# Mutating a minibinder against a RusA family endodeoxyribonuclease

The target is a RusA family crossover junction endodeoxyribonuclease.

Target sequence: MTKQFFLPGPPPTTTDQEKRIGVSKKTGKPYVYADDNLRRAKVYFRDSLAAHQLPAPLDGGVRLIVKWLFPLPADGSHHSGEYKLTKPDTDNLQKALKDTMTRLGFWKDDAQVCSEVSEKFWSDIPGIFIHLEDLS

Starting binder sequence: MSKEELKAEIRRRLKAVPNDRETMIAVFKEIIAMAKQDPEYEDIYRLLRQGLEELEAGEDPRQVKKVAIVQLKHGFPR

Predicted complex (target, then binder):
């Protein structure tokens, strides 16, 4: 089985740190809150991937090829097709994606992903391209 | 016409096509014929054949179009 699909909308642009510490104006005590961008990214993965869920989890070796397509900067500093050479890091992106795909039942255990490619680009087509291949 | 020029022309046609199935199938058949003209375009031909098969099997035309455009721009999986 081989399946290719595209998740529209900009990929996450930060690897941090979207957990922030605020100080209550009334009490002076610190509190922790999640950055809106991180929260939106998690919702994006879950909602976008749900449309592509499989009838049953893959139970053999999996090849996963992912192309992360980041929107072009407004200042024209990059062009469509260039590799993105700045954060976020591909390992962080892949971890977030695979964690969500595991929860949505694409496979039983992400250890099954034994062949993996991750690329980051600047693109006029923002989104995430996913190639999912059952190697058994 | 260079291979990169062909890829760009095919992307332009795909971006312009309405998302209805019948029109998308017709356009895929046209661009497949363009890619068939030279063995150097074999990878483009195979990509477009895969897309046409998916369209005929009932896959979402919007998804099939986006996958093809992305692959023509950002490379093909092995």
């Amino acid at each position: 089985m081989t399946k290719q699909f595209f998740l529209p909308g900009p990929p996450p642009t930060t690897t941090d740190q979207e957990k922030r510490i605020g100080v209550s104006k009334k009490t002076g005590k610190p509190y922790v809150y999640a950055d809106d961008n991180l929260r939106r990214a998690k919702v994006y993965f879950r909602d976008s991937l749900a449309a592509h869920q499989l009838p049953a989890p893959l139970d053999g070796g999996v090849r996963l090829i992912v192309k992360w397509l980041f929107p072009l900067p407004a200042d024209g500093s990059h062009h469509s097709g260039e590799y993105k050479l700045t954060k976020p890091d591909t390992d962080n992106l892949q971890k977030a994606l695979k964690d969500t795909m595991t929860r949505l039942g694409f496979w039983k255990d992400d250890a099954q992903v034994c062949s993996e490619v991750s690329e980051k680009f600047w693109s006029d087509i923002p989104g995430i391209f996913i190639h999912l291949e059952d190697l058994s | 016409m260079s291979k990169e020029e062909l890829k760009a022309e095919i992307r332009r046609r795909l971006k312009a096509v309405p998302n209805d199935r019948e029109t998308m199938i017709a356009v895929f058949k046209e661009i497949i014929a363009m890619a068939k003209q030279d063995p150097e375009y074999e990878d483009i031909y195979r990509l477009l054949r895969q897309g046409l098969e998916e369209l005929e099997a009932g896959e979402d035309p919007r998804q099939v179009k986006k996958v093809a455009i992305v692959q023509l721009k950002h490379g093909f999986p092995r």

All structures and binding outcomes described here are computed predictions, and none comes from an experiment.

## E59D

Binder Glu59 lies in a loop and only grazes target Lys3. Shortening it to aspartate is predicted to be harmless, with no gain, so the starting design remains the running best. Asp59 makes no lasting contact, which suggests that the original one contributes little.

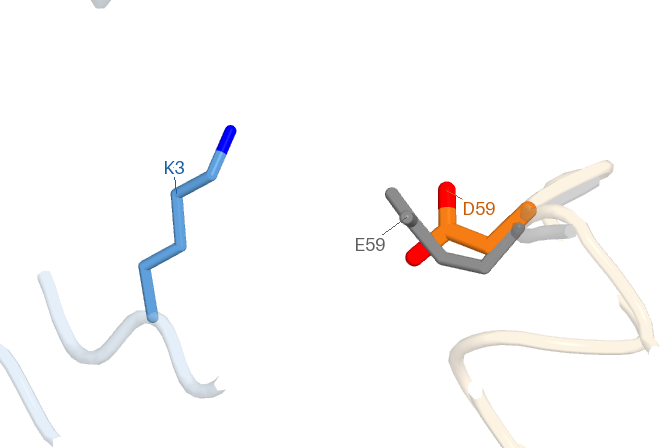
E59D near target Lys3, with the old side chain in gray, the new one in orange and the target in blue. Only one of the repeated predictions is pictured each time, with dashes for its possible hydrogen bonds; the text follows the consensus of the predictions, so the two can differ.

## Q63N and Q71N

Two glutamines in binder helix 4 become asparagines. Gln63 hydrogen-bonds to the backbone of target Phe6 and rests against Phe6 and His52, while Gln71 hydrogen-bonds to target Lys67 and touches Phe129. The pair is predicted to be tolerated, but is not kept.

Asn63 preserves the backbone bond and now leans on target Phe5. Asn71 keeps only the Phe129 contact, and the backbone of binder Arg78 gains a hydrogen bond to target Arg63. The shorter amides apparently do enough of the same work.

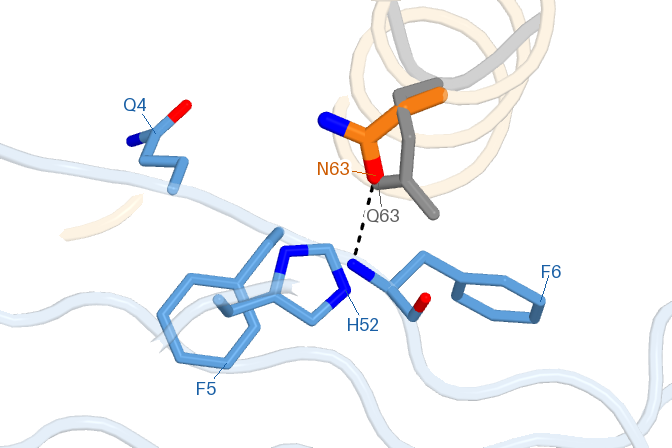
Q63N with target Gln4, Phe5, Phe6 and His52.

## H74V and F76Q

Binder His74, in helix 4, sits against target Leu69, Phe121 and Ser123 and hydrogen-bonds to that serine. Phe76, in the following loop, brushes target Lys67. Together the mutations are expected to hurt, and they are dropped. The variant cannot be placed reliably on the target. Valine lacks histidine's ring and hydrogen-bonding groups, a plausible cause, although F76Q may contribute.

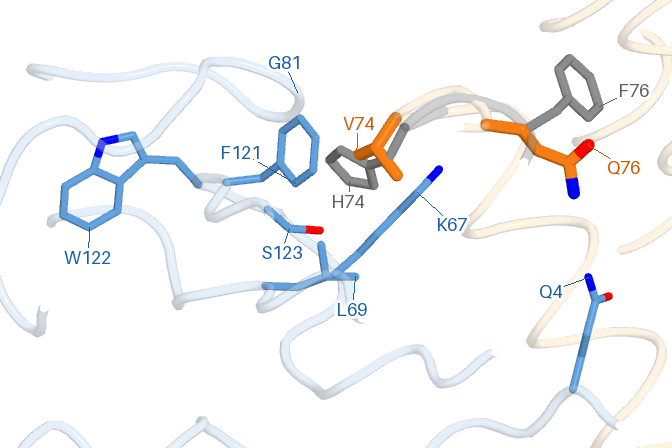
H74V and F76Q with target residues including Lys67, Leu69, Phe121 and Ser123.

## G75S

Binder Gly75 follows helix 4, and its backbone hydrogen-bonds to target Lys67. The serine variant is a poorer predicted binder and is set aside. Its position on the target is uncertain, but glycine may permit a turn at the helix end that residues with side chains adopt less easily.

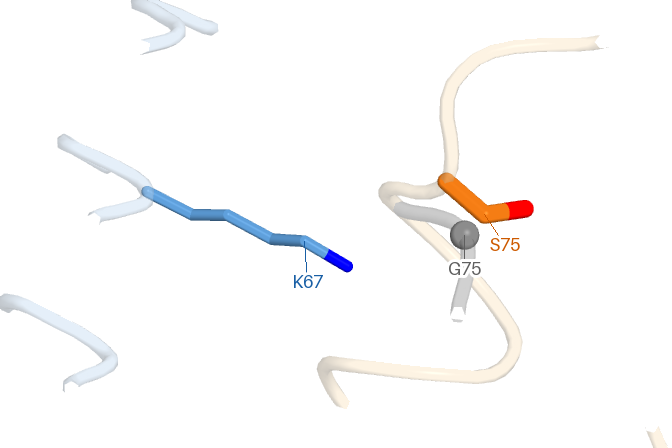
G75S beside target Lys67.

## K66L

In binder helix 4, Lys66 lies against target Phe6. Leucine here is predicted to strengthen binding greatly, and this variant becomes the running best.

Leu66 touches the same ring, which probably prefers an uncharged, nonpolar neighbor. Elsewhere, binder Arg11 gains a salt bridge to target Asp124, while binder Val67 and Val70 lose contact with target Phe129 and Ile125, respectively.

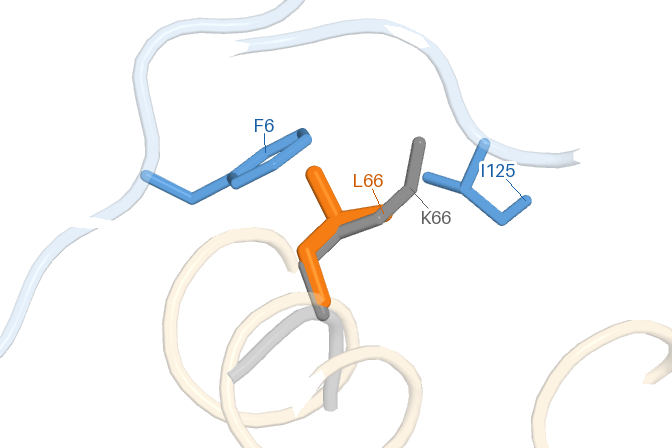
K66L with target Phe6 and Ile125.

## Q63F

Phenylalanine replaces binder Gln63, which bonds to the backbone of target Phe6 and touches Phe6 and His52. The mutation is predicted to be very damaging and is not kept.

Phe63 contacts target Pro8 instead. The binder also loses Arg11's salt bridge, a hydrogen bond from Gln71 to target Gln4, and His74's packing against target Ser123. The ring's inability to replace the amide's backbone bond likely unsettles the wider interface.

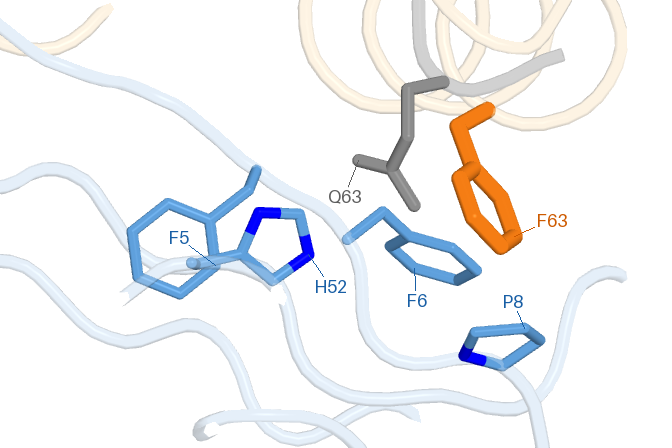
Q63F with target Phe5, Phe6, Pro8 and His52.

## Q50M and R78K

Binder Gln50, in helix 3, just reaches target Gln4, and the terminal Arg78 skims target Arg63 and Glu133. This pair is predicted to weaken binding, so the running best stands.

Met50 remains marginal, Lys78 has no stable partner, and binder Gln71 switches its hydrogen bond from target Gln4 to Lys67. These small changes do not clearly explain the result.

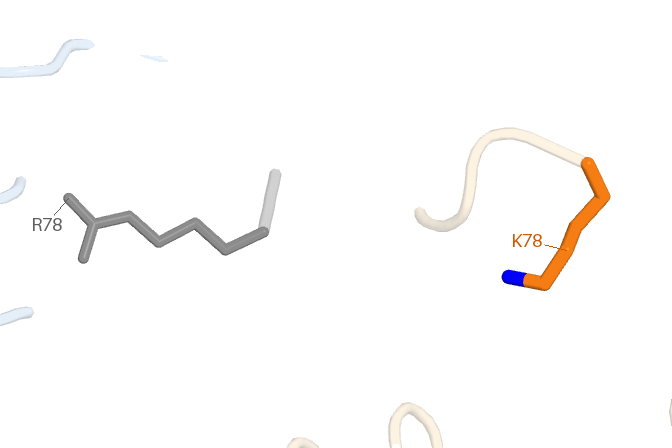
R78K, with the old binder laid onto the new pose and no target residue near enough to draw.

## I69M and R78Q

Binder Ile69, in helix 4, rests on target Ile125, while Arg78 lightly touches target Arg63 and Glu133. The combination is predicted to be advantageous, and both mutations join K66L in the running best.

Met69 still meets Ile125, Gln78 grazes Arg63, and a salt bridge from binder Lys15 to target Asp124 disappears. Flexible methionine may fit better, or removing a positive charge near Arg63 may help, but neither mutation is tested alone.

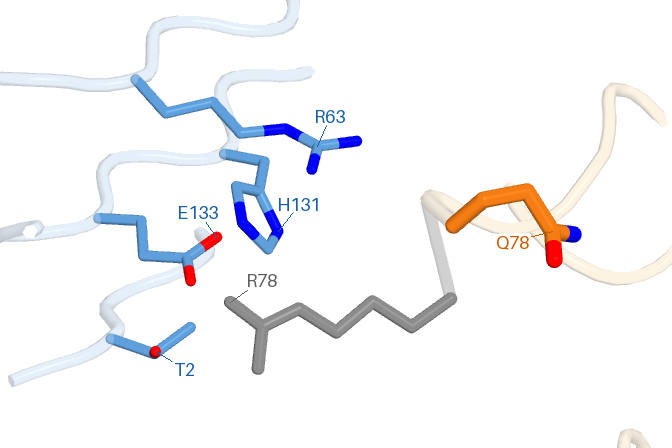
R78Q with target Thr2, Arg63, His131 and Glu133.

## Q63D and H74R

Binder Gln63 bonds to the backbone of target Phe6. Binder His74 nestles against target Leu69, Phe121 and Ser123, hydrogen-bonding to Ser123 and, through its own backbone, to target Lys67. Placing charges at both positions is expected to hurt severely, and the variant is discarded.

No dependable bound arrangement emerges. Aspartate cannot donate a hydrogen bond as glutamine can, and arginine may be too long for histidine's site. Either could be responsible.

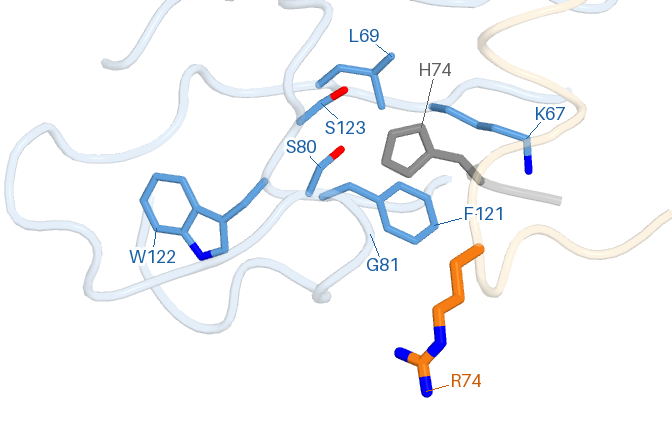
H74R laid onto the earlier design's pose, with target residues including Lys67, Leu69, Phe121 and Ser123.

## H74D

Binder His74 now changes alone, at its site among target Lys67, Leu69, Phe121 and Ser123. The aspartate variant is a far poorer predicted binder and is not retained.

Asp74 holds no steady contact, and the binder shifts. Its Phe76 meets target Gly81 and Phe121, while its Lys73 leaves Gly81 and its Pro77 leaves target Phe129 and His131. A short, charged side chain probably suits this partly hydrophobic site badly.

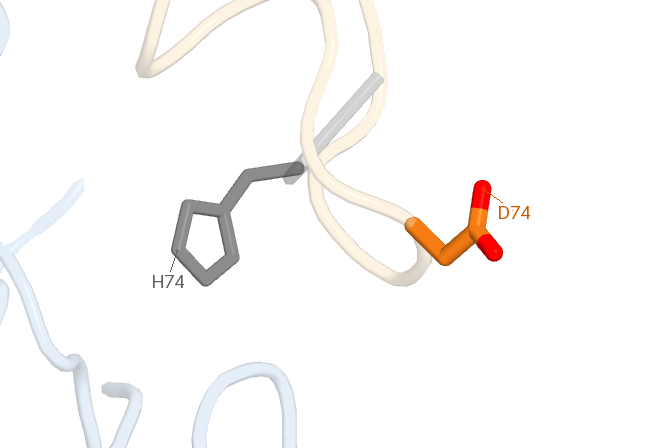
H74D, with the old binder laid onto the new pose and no target residue within drawing distance.

## Q63H and L66P

Binder Gln63 and Leu66 both touch target Phe6, and Gln63 also bonds to its backbone and contacts target His52. The double mutation is predicted to be very harmful, leaving the running best unchanged.

His63 retains only the His52 contact, whereas Pro66 still meets Phe6. Proline can strain a helix, but the contacts point more toward the lost backbone bond, an inference this variant cannot confirm.

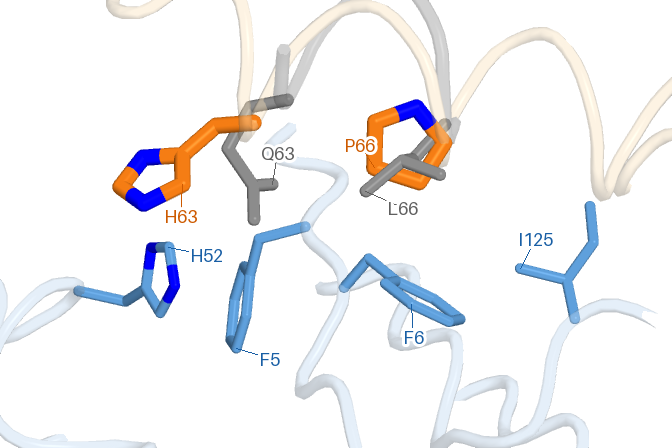
Q63H and L66P with target Phe5, Phe6, His52 and Ile125.

## R11L and R62A

Binder Arg11, in helix 1, forms a salt bridge with target Asp124, and Arg62, in helix 4, brushes target Pro8. Replacing both is predicted to weaken binding, so the arginines stay.

Neither new residue engages the target steadily. Binder Lys73 turns from target Ser80 and Gly81 to Asp124 and Ile125, and binder Pro77 loses target Phe129. The substitute salt bridge may not repay these losses, although the share due to each mutation is unknown.

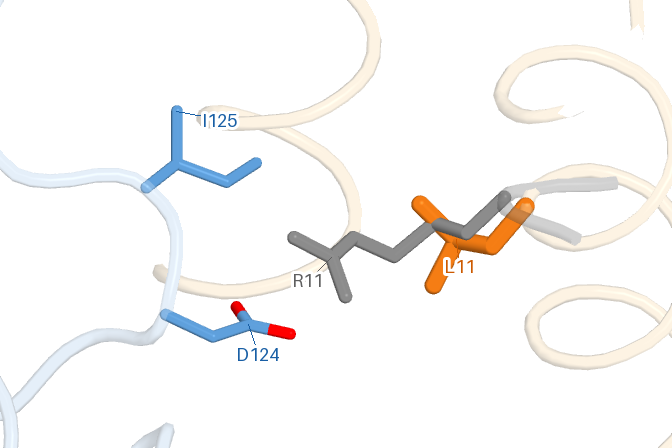
R11L with target Asp124 and Ile125.

## Q71N

In the running best, binder Gln71 hydrogen-bonds to target Gln4 and lies against Phe129. Asparagine is predicted to be tolerated without benefit and is not adopted. Asn71 keeps both interactions, and the backbone of binder Gly75 regains its bond to target Lys67. Exact side-chain length seems unimportant here.

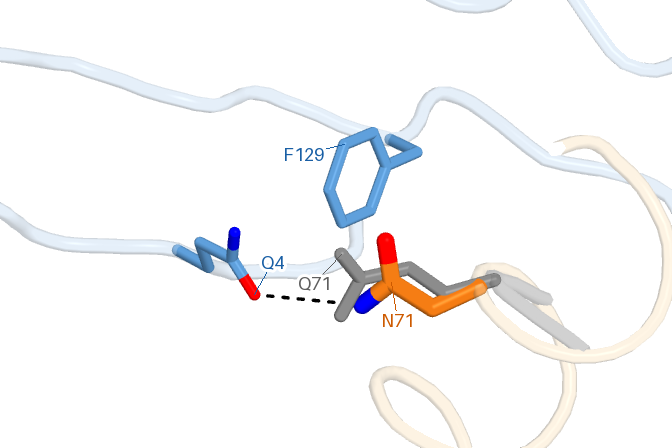
Q71N with target Gln4 and Phe129.

## H74Y and G75K

Binder His74 occupies its site by target Leu69, Phe121 and Ser123, while Gly75 only skims target Lys67 in the running best. These mutations are expected to hurt greatly, and neither is kept.

Tyr74 retains much of histidine's network and adds target Ser80 and Gly81, and binder Lys15 pairs with target Asp124. However, binder Lys73 loses Gly81, and binder Pro77 loses target Phe129 and His131. The larger ring, the loss of glycine or both may displace the binder's tail, outweighing the added contacts.

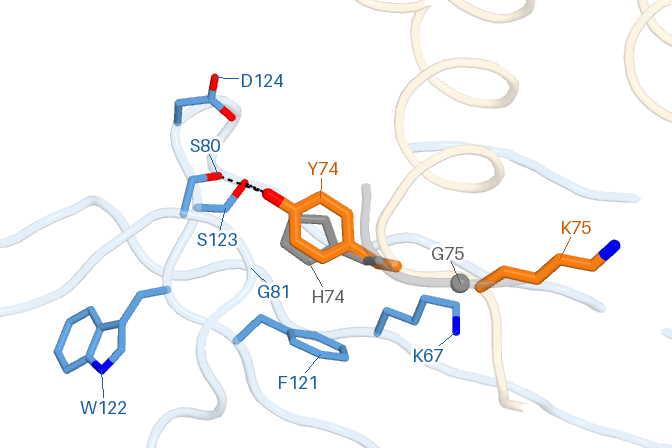
H74Y and G75K with target residues including Lys67, Ser80, Gly81, Phe121 and Ser123.

## L66P and Q71L

Binder Leu66 rests on target Phe6, and Gln71 bonds to target Gln4 while touching Phe129. The pair is predicted to be helpful, and the variant becomes the running best.

Pro66 and Leu71 keep the aromatic contacts. The Gln4 bond is gone, and the backbone of binder Gly75 bonds to target Lys67. Leucine plausibly suits Phe129 better than an amide does, though its effect is not isolated. Proline's acceptance here suggests that Q63H is the main liability in the earlier pairing.

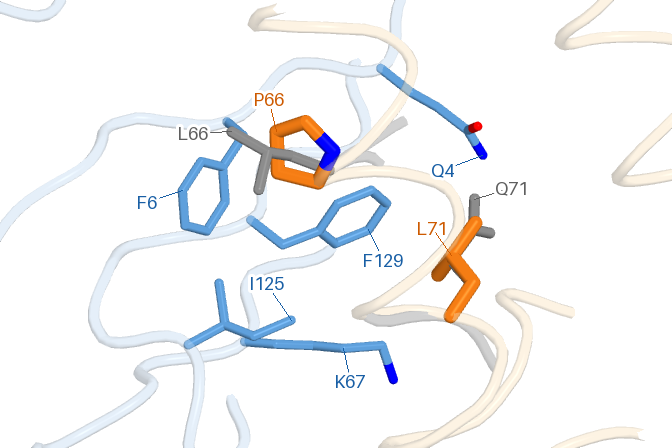
Q71L and L66P with target Gln4, Phe6, Lys67, Ile125 and Phe129.

## Y41F

Binder Tyr41 sits in a loop with no persistent target contact. Removing its hydroxyl is predicted to be harmless but no improvement, and the running best stands. Phe41 also lacks a target partner, which probably explains the indifference.

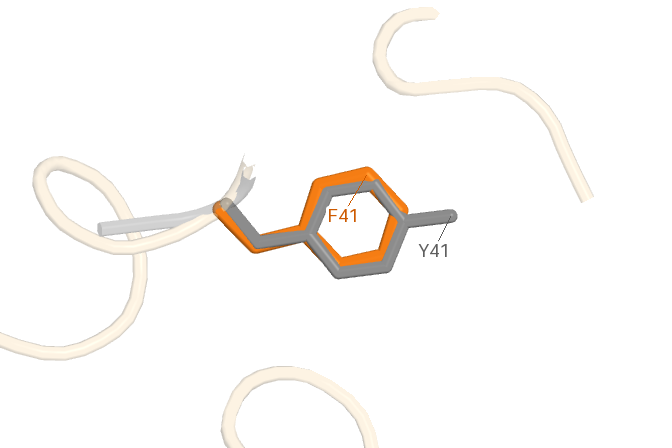
Y41F, with no target residue close enough to draw.

## The final design

The overall best is the variant made by L66P and Q71L. It differs from the start by K66P, I69M, Q71L and R78Q, and is a far better predicted binder, with a confidently modelled interface.

Final binder sequence: MSKEELKAEIRRRLKAVPNDRETMIAVFKEIIAMAKQDPEYEDIYRLLRQGLEELEAGEDPRQVKPVAMVLLKHGFPQ

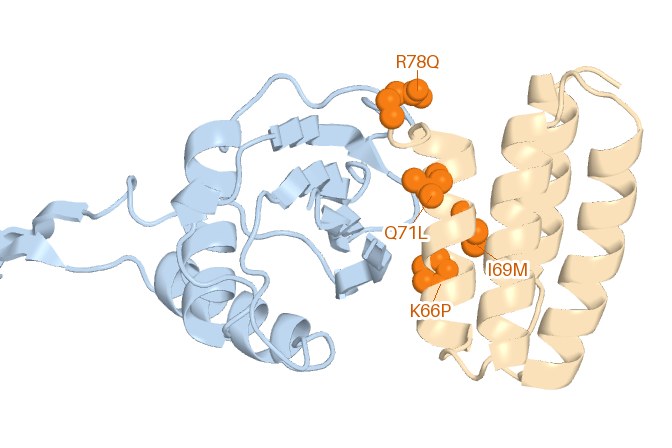
The whole final complex, with the target in pale blue, the binder in pale orange and the side chains that differ from the start as orange spheres.

## What the target wants from a binder

The predictions favor a helix that lays nonpolar side chains across the target's strands and an adjoining loop. Binder position 66 covers target Phe6, Val67 meets Phe5, Met69 meets Ile125, Leu71 meets Phe129, and Val70 spans target Phe6, Leu69 and Phe129. The clearest single gain comes from exchanging lysine for leucine at position 66. Proline there, like Met69, Leu71 and Gln78, is supported only in combination.

Hydrogen-bonding residues flank this patch. Binder position 63 favors an amide that reaches the backbone of target Phe6. Position 74 favors histidine, which both packs and bonds to target Ser123. Beyond it, the favored designs keep Gly75 and rest Pro77 on target His131. Binder Arg11's salt bridge to target Asp124 also appears worth preserving.

The predictions argue against phenylalanine at binder position 63, aspartate at 74 and serine at 75. On the weaker evidence of paired mutations, they also disfavor histidine or aspartate at 63, valine, arginine or tyrosine at 74, and lysine at 75. Conservative changes at peripheral positions 41 and 59 are expected to offer nothing.